Designing a minibinder against shikimate kinase

The target is shikimate kinase from a Flavobacteriales bacterium, possibly one domain of it: MTTRASYPSNIFLIGYMGSGKTTFGKKLARVIGYRFLDMDQYIEKKVGRSIPELFEADGEGVFRTLETEALGEVVKESGQVIATGGGMPCFNDNVKLMNANGQTVYLELTPEALVSRLRQAKEVRPLVHGKDESELRAFISQHLASREKYYKQATLIYPGLNPDAEALAAALKNG

The starting binder has 77 residues: GISREEFAALIMLAVFLFNKENEAELRERFKRRYGTTDREAFERWLDFYFEREVDYLYDHITPEEAIRALKAVRARR

The two are predicted to dock like this:
């Protein structure tokens, strides 16, 4: 009998916007030999419209129902790295469904880490006023505070700035 | 050049400033579409578009395009 690799059956990437779930997810999938799936692209292909169009036409409630239905379809397969939209973990106990069908990885991105990077970007800095920086930090902090309790239901919390796919792959083995 | 972490922050800033500069128009669009001026409903609607735009742009534009977009937002002042 042949044993499979020790990776989880599915790996779900969750986290706040700008954490690079899709870009990093593709790298991770390549490293471990899994398929990559972006939930938002899956939903858009299935319904034939962009998510903003769907939200405008039918509202958030309809979108969140479709999102959960799509997740229910996707978890029937294995061998996937799945990037999720930032809101998906926050609705319909979707994190519990993910955790029942694989391992969730929260790509943690802090407001302070993001905003401090703007001060260092020489080409951008003349375009960024201190007021803009502080207002953005406050906005992100408030928005993230309402969501973080869902993200922290992940089975693994991993730094979202400068993530290392080989290191994460190693951490996911035997887990 | 800019790092991927700086790129994420740049996109968030550009979208944040765009929405701030266009808030009155966005409120009118929301009112026309949904027949309400409810603060919480508008904020949820706006948060949805902010998230979607940031994630979309992160995957679909270059750092140079993001810098150009930020410059355009500033030039409208």
């Amino acid at each position: 009998m042949t044993t499979r690799a020790s990776y989880p059956s599915n790996i779900f990437l969750i986290g706040y916007m700008g954490s690079g779930k899709t870009t990093f997810g593709k790298k991770l999938a390549r490293v471990i030999g899994y398929r990559f799936l972006d939930m938002d692209q899956y939903i858009e292909k299935k319904v034939g419209r962009s998510i903003p169009e769907l939200f405008e036409a039918d509202g958030e409630g309809v979108f969140r129902t479709l999102e959960t239905e799509a997740l229910g379809e996707v978890v029937k397969e294995s061998g996937q790295v799945i990037a999720t939209g930032g809101g998906m973990p926050c609705f319909n106990d979707n994190v519990k469904l993910m955790n029942a069908n694989g391992q969730t990885v929260y790509l943690e991105l802090t407001p302070e880490a993001l905003v401090s990077r703007l001060r260092q970007a020489k080409e951008v800095r003349p375009l960024v006023h201190g007021k803009d920086e502080s207002e953005l930090r406050a906005f992100i902090s408030q928005h993230l505070a309402s969501r973080e309790k869902y993200y922290k239901q992940a089975t693994l919390i991993y730094p979202g700035l400068n993530p290392d796919a080989e290191a994460l792959a190693a951490a996911l083995k035997n887990g | 050049g800019i790092s991927r972490e700086e790129f994420a922050a740049l996109i968030m800033l550009a979208v944040f400033l765009f929405n701030k500069e266009n808030e009155a128009e966005l409120r009118e669009r929301f009112k026309r579409r949904y027949g309400t001026t409810d603060r919480e409903a508008f904020e949820r609607w706006l948060d949805f578009y902010f998230e979607r735009e940031v994630d979309y742009l992160y995957d679909h534009i270059t750092p140079e395009e993001a810098i150009r977009a930020l410059k355009a937002v500033r030039a409208r002042r």

The binder meets the site with three helices. Helix 1 covers a largely hydrophobic target surface including Leu118, Val124, Leu136 and Phe139. Helix 2 lies against target Met17 and Phe55 and reaches the charged Asp40 and Arg147, while helix 3 rests on the target loop around Leu127. All structures here come from modelling, and the effects on binding are predicted from them rather than measured. Each variant edits the working design, meaning the best binder so far.

1. What happens with Ile2→Leu and Arg33→Tyr? Ile2, in the opening loop, has no steady partner, and Arg33, in helix 1, hydrogen-bonds to the backbone of target Glu56. The pair is predicted to be advantageous and enters the working design. Leu2 reaches target Val124 and Tyr33 lies against Glu56. Added packing may explain the gain, though neither edit can be credited alone.

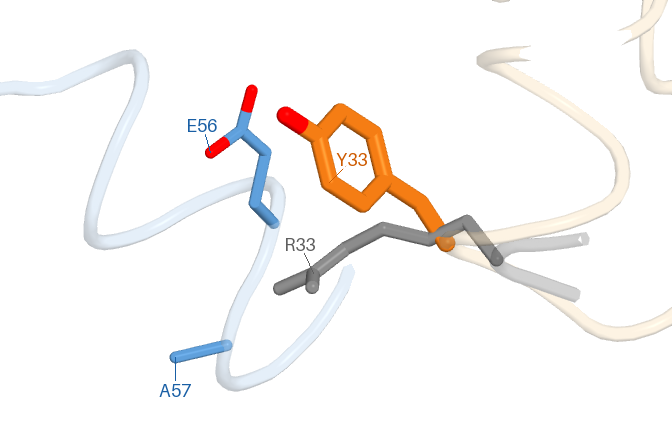
Arg33→Tyr near target Glu56 and Ala57, with the old side chain gray, the new one orange and target residues blue. Each close-up shows one of several predicted models, with close polar atoms joined by dashes; the text counts only contacts that most of the models share.

2. How do Tyr33→Lys and, in helix 2, Trp45→Phe fare? The old rings rest on target Glu56 and Phe55, respectively. The edits are predicted to be tolerated, with no clear gain, so the working design stays. Both contacts survive and Lys33 adds a backbone hydrogen bond to Glu56, suggesting some freedom at these positions.

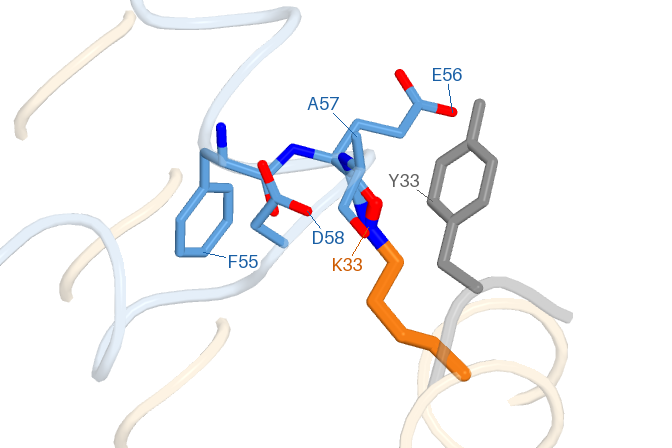
Tyr33→Lys beside target Phe55, Glu56, Ala57 and Asp58.

3. What follows from Glu5→Gln and Leu10→Lys in helix 1? Glu5 touches target Arg117 and Leu161, and Leu10 touches target Val124. This variant is predicted to be severely damaging and is dropped. The binder can no longer be placed reliably. Putting a charge into a hydrophobic contact is a plausible cause, but Gln5 may contribute.

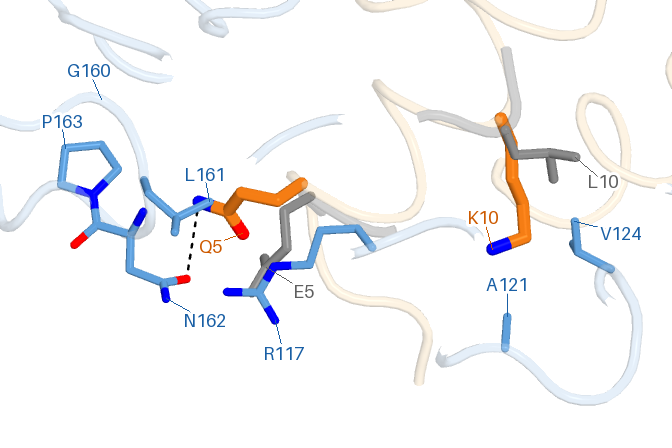
Glu5→Gln and Leu10→Lys near target Arg117, Val124 and Leu161.

4. What about Ile67→Asn and Leu70→Tyr in helix 3, where the old residues lean on target Glu123 and Leu127, respectively? They are predicted to be highly damaging, and neither is kept. Asn67 only grazes Leu127. Tyr70 hydrogen-bonds to the Leu127 backbone and target Asp132, while binder Arg74 loses its hydrogen bonds to the loop. The new bonds apparently fail to repay what is disturbed.

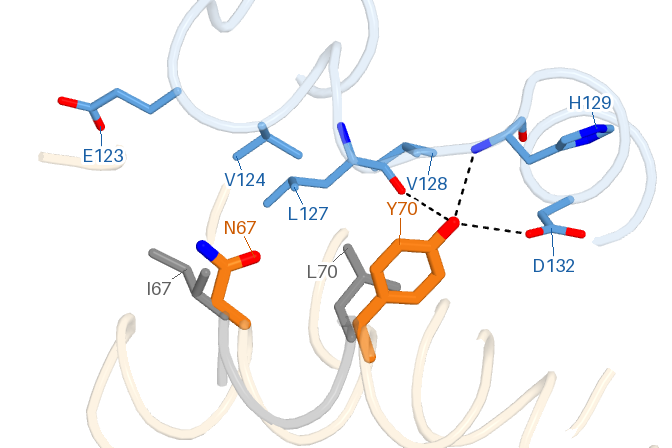
Leu70→Tyr and Ile67→Asn near target Glu123, Leu127, Val128 and Asp132.

5. What does Glu53→Tyr do at a helix 2 position with no steady target contact? Here it is predicted to be damaging, so Glu53 stays. The ring reaches target Pro52, and further contacts appear elsewhere, which leaves the setback unexplained.

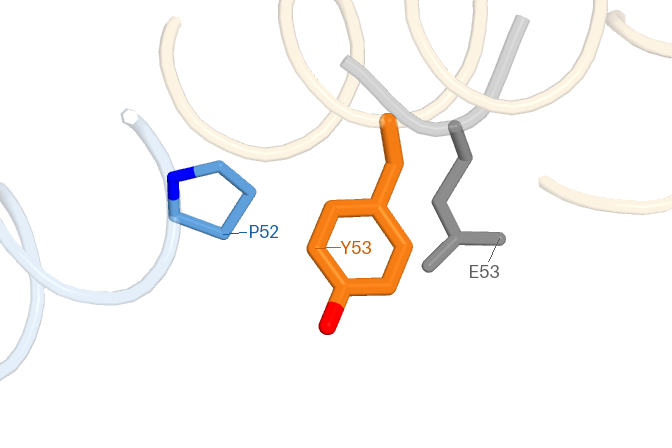
Glu53→Tyr beside target Pro52.

6. How does the interface respond to Asp55→Glu and Arg74→Leu? Asp55, in helix 2, just brushes target Met17. Arg74, in helix 3, hydrogen-bonds to target His129 and the Leu127 backbone and forms a salt bridge with Asp132. The result is predicted to be advantageous, and both edits carry forward. Glu55 bonds to the backbone of target Gly86, despite nearing the negative Asp40. Leu74 sits against Leu127, and binder Arg77 takes over the salt bridge. Longer reach at 55 and hydrophobic packing at 74 could each help.

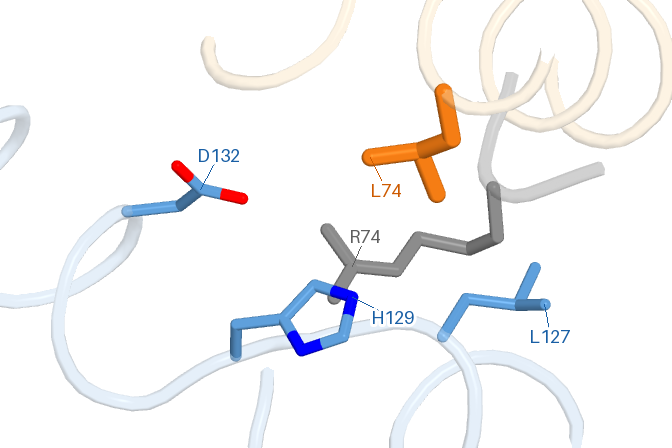
Arg74→Leu near target Leu127, His129 and Asp132.

7. What comes of Leu13→Ile and Phe16→Ile in helix 1? Leu13 nestles among target Leu118, Val128, Asp132 and Leu136, while Phe16 covers target Glu135, Leu136 and Phe139. Predicted to be severely damaging, the pair is discarded. Ile13 loses Leu118, and Ile16 retains only Phe139. Isoleucine branches close to the backbone, so it probably has the wrong shape for this surface despite being hydrophobic.

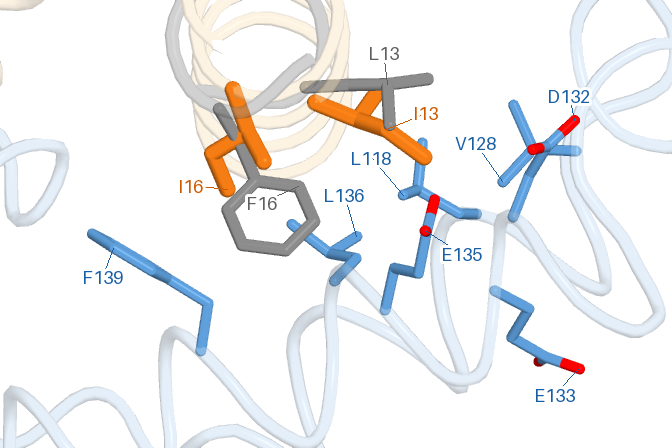
Leu13→Ile and Phe16→Ile near target Leu118, Val128, Leu136 and Phe139.

8. What does Glu53→Tyr do now that the binder carries Glu55 and Leu74? Glu53 still lacks a steady partner. This time the edit is predicted to be advantageous and is kept. Tyr53 lies against both Pro52 and Phe55 of the target and hydrogen-bonds to Glu56, while binder Glu51 gains a salt bridge to target Arg64. The intervening edits may have seated helix 2 differently, so an edit's value can depend on its background.

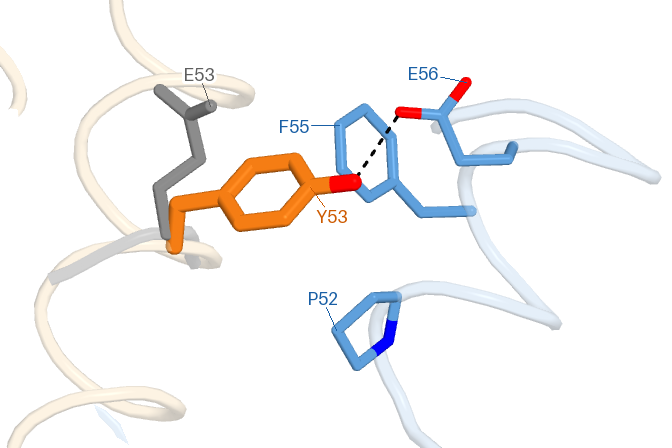
Glu53→Tyr beside target Pro52, Phe55 and Glu56.

9. What is the effect of Arg29→Lys, at a helix 1 residue that forms a salt bridge with target Glu56? The swap is predicted to be tolerated, leaving things much as they are, and Arg29 stays. Lysine makes the same bridge, so the charge seems to matter more than the group carrying it.

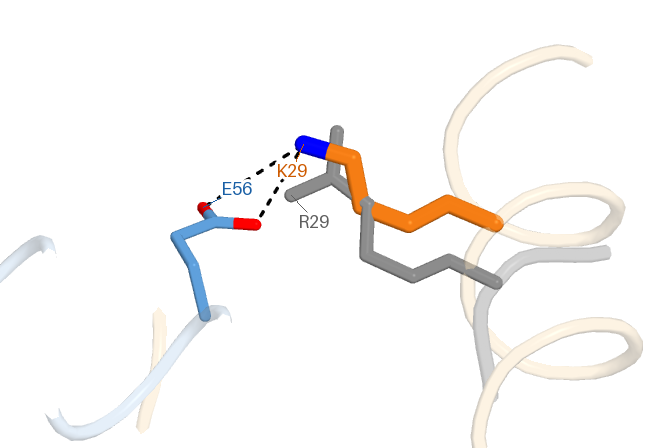
Arg29→Lys beside target Glu56.

10. Where do Met12→Tyr and Phe50→Met lead? Met12, in helix 1, contacts target Tyr16, Met17, Leu114 and Leu136, and Phe50, in helix 2, spans target Met17 and Phe139. The variant is predicted to be strongly damaging and is set aside. Tyr12 keeps the same partners, but Met50 loses Met17, and binder Glu51 loses its bridge to target Arg64. Either the missing ring at 50 or the added bulk at 12 could unsettle the fit.

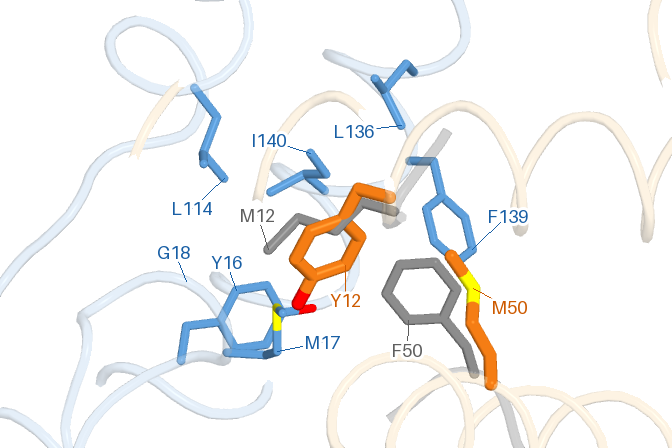
Met12→Tyr and Phe50→Met near target Tyr16, Met17, Leu136 and Phe139.

11. What happens with Leu10→Asp in helix 1 and Lys71→Glu in helix 3? The old residues touch target Val124 and Leu127, respectively. These edits are predicted to be severely damaging and are not kept. No dependable binding arrangement emerges. Both variants with a charge at position 10 end this way, hinting that it needs a hydrophobic residue, although each includes a second edit.

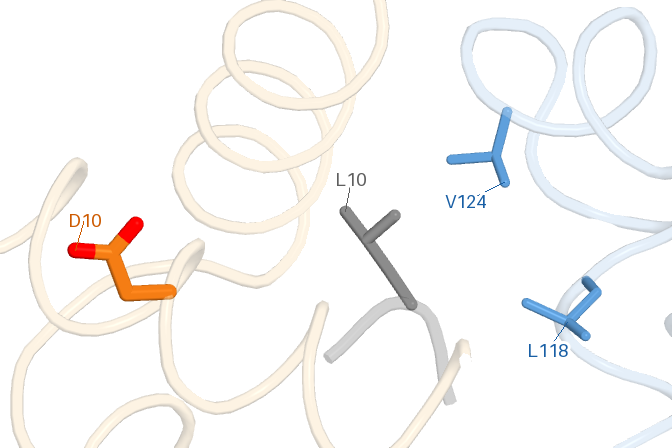
Leu10→Asp, laid onto the earlier design's pose, near target Leu118 and Val124.

12. How do Phe16→Leu and Glu55→Pro play out? Phe16 covers target Glu135, Leu136 and Phe139. Glu55 now touches target Met17 and Gly85, pairs with Lys21 and bonds to the Gly86 backbone. The combination is predicted to be damaging, leaving the working design unchanged. Leu16 keeps its partners, whereas Pro55 holds none steadily. Those lost contacts and proline's tendency to disrupt helices are likely factors, though the smaller Leu16 may also cost something.

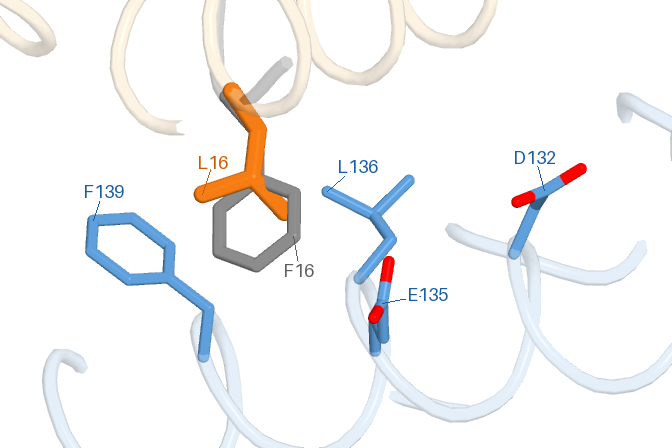
Phe16→Leu near target Asp132, Glu135, Leu136 and Phe139.

13. What about Asp47→Glu and Tyr49→Arg in helix 2, where the old residues meet target His143 and Phe55, respectively? Together they are predicted to be advantageous, and they join the working design. Glu47 keeps His143 and adds target Phe139, while Arg49 forms a salt bridge with target Glu56. Extra reach and a complementary charge are both plausible contributors.

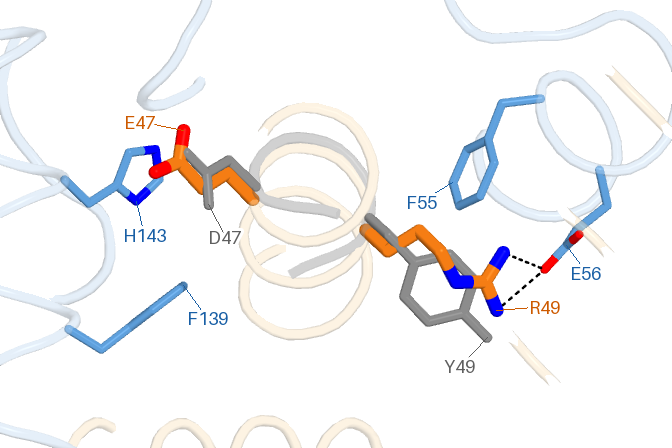
Asp47→Glu and Tyr49→Arg near target Phe55, Glu56, Phe139 and His143.

14. What results from Ala9→Val and Glu51→Arg? Ala9, in helix 1, touches target Leu118. Glu51, in helix 2, rests on target Met17, bridges Arg64 and Arg147, and bonds to the Gly87 backbone. The pair is predicted to be very damaging and is dropped. Arg51 now faces those two arginines with a like charge, making repulsion the likeliest cause. Val9 adds contacts with target Leu114 and Arg117, but its own effect cannot be separated.

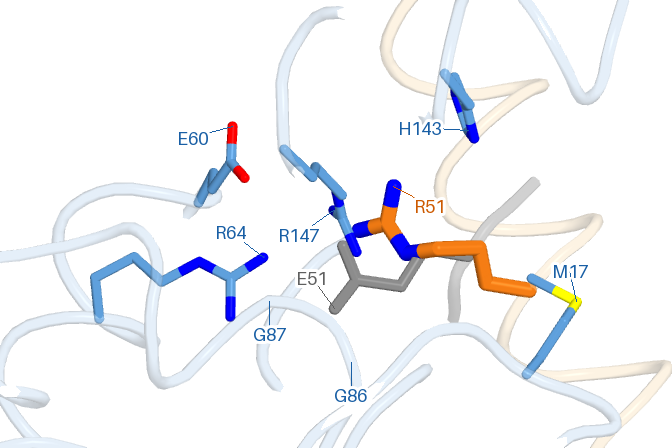
Glu51→Arg near target Met17, Arg64, Gly87 and Arg147.

15. How does Arg52→Lys fare in helix 2? Arg52 pairs with target Asp40 and lies along Ile51, Phe55 and Phe63. Lysine is predicted to be tolerated but essentially neutral, so Arg52 remains. The contacts all persist, probably because both residues offer a long stalk with a positive tip.

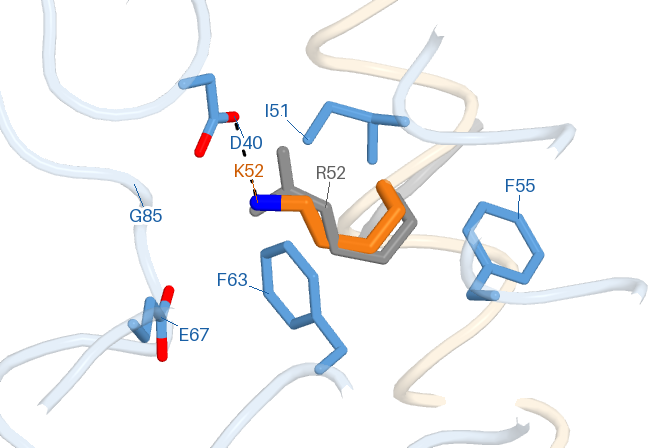
Arg52→Lys near target Asp40, Ile51, Phe55 and Phe63.

16. What do Leu17→Phe and Phe48→Ile bring? Leu17, in helix 1, touches target Asp132, and Phe48, in helix 2, sits among target Phe55, Glu60, Phe63 and Arg64. The variant is predicted to be severely damaging and is not adopted. Phe17 still meets Asp132, but Ile48 loses Phe63 and Arg64. Removing the ring at 48 is the more evident explanation, though bulk at 17 may contribute.

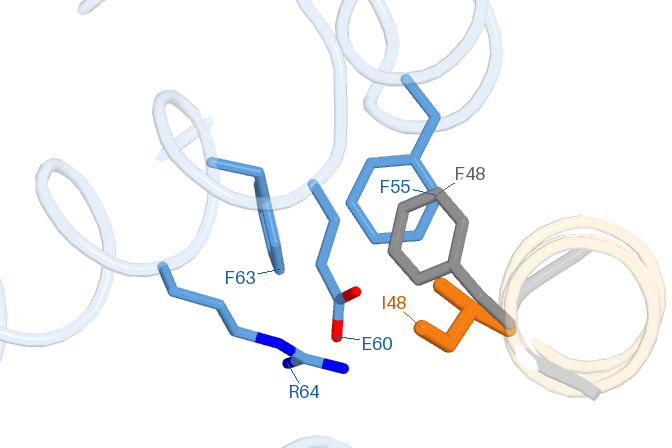
Phe48→Ile near target Phe55, Glu60, Phe63 and Arg64.

The best design overall is variant 13: GLSREEFAALIMLAVFLFNKENEAELRERFKRYYGTTDREAFERWLEFRFERYVEYLYDHITPEEAIRALKAVLARR

It carries Ile2→Leu, Arg33→Tyr, Asp47→Glu, Tyr49→Arg, Glu53→Tyr, Asp55→Glu and Arg74→Leu. Together these are predicted to be greatly advantageous over the start, and the interface is modelled with confidence.

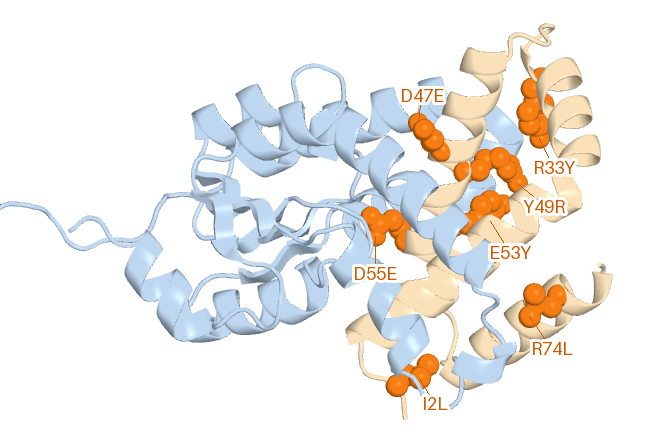
The final complex, with the target pale blue, the binder pale orange and side chains that differ from the start as orange spheres.

What, then, does this target want? The predictions favor a closely fitted hydrophobic face, with binder Leu10, Met12, Leu13, Phe16 and Phe50 against target Met17, Leu118, Val124, Leu136 and Phe139. They favor aromatic rings at binder positions 48 and 53 around target Phe55, though Tyr53 helps only in the design that already has Glu55 and Leu74. Leucines at binder positions 70 and 74 suit target Leu127.

Around that face, the predictions favor matched polar partners: binder Glu51 between target Arg64 and Arg147, a positive residue at 52 for target Asp40, and positive residues at 29 and 49 for target Glu56. Lysine serves about as well as arginine at 29 and 52, and glutamates at 47 and 55 have the length to reach target Phe139 and Gly86. With the caution that the evidence comes from paired edits, the predictions argue against a charge at binder position 10, isoleucine at 13, 16 or 48, a positive charge at 51 and proline at 55.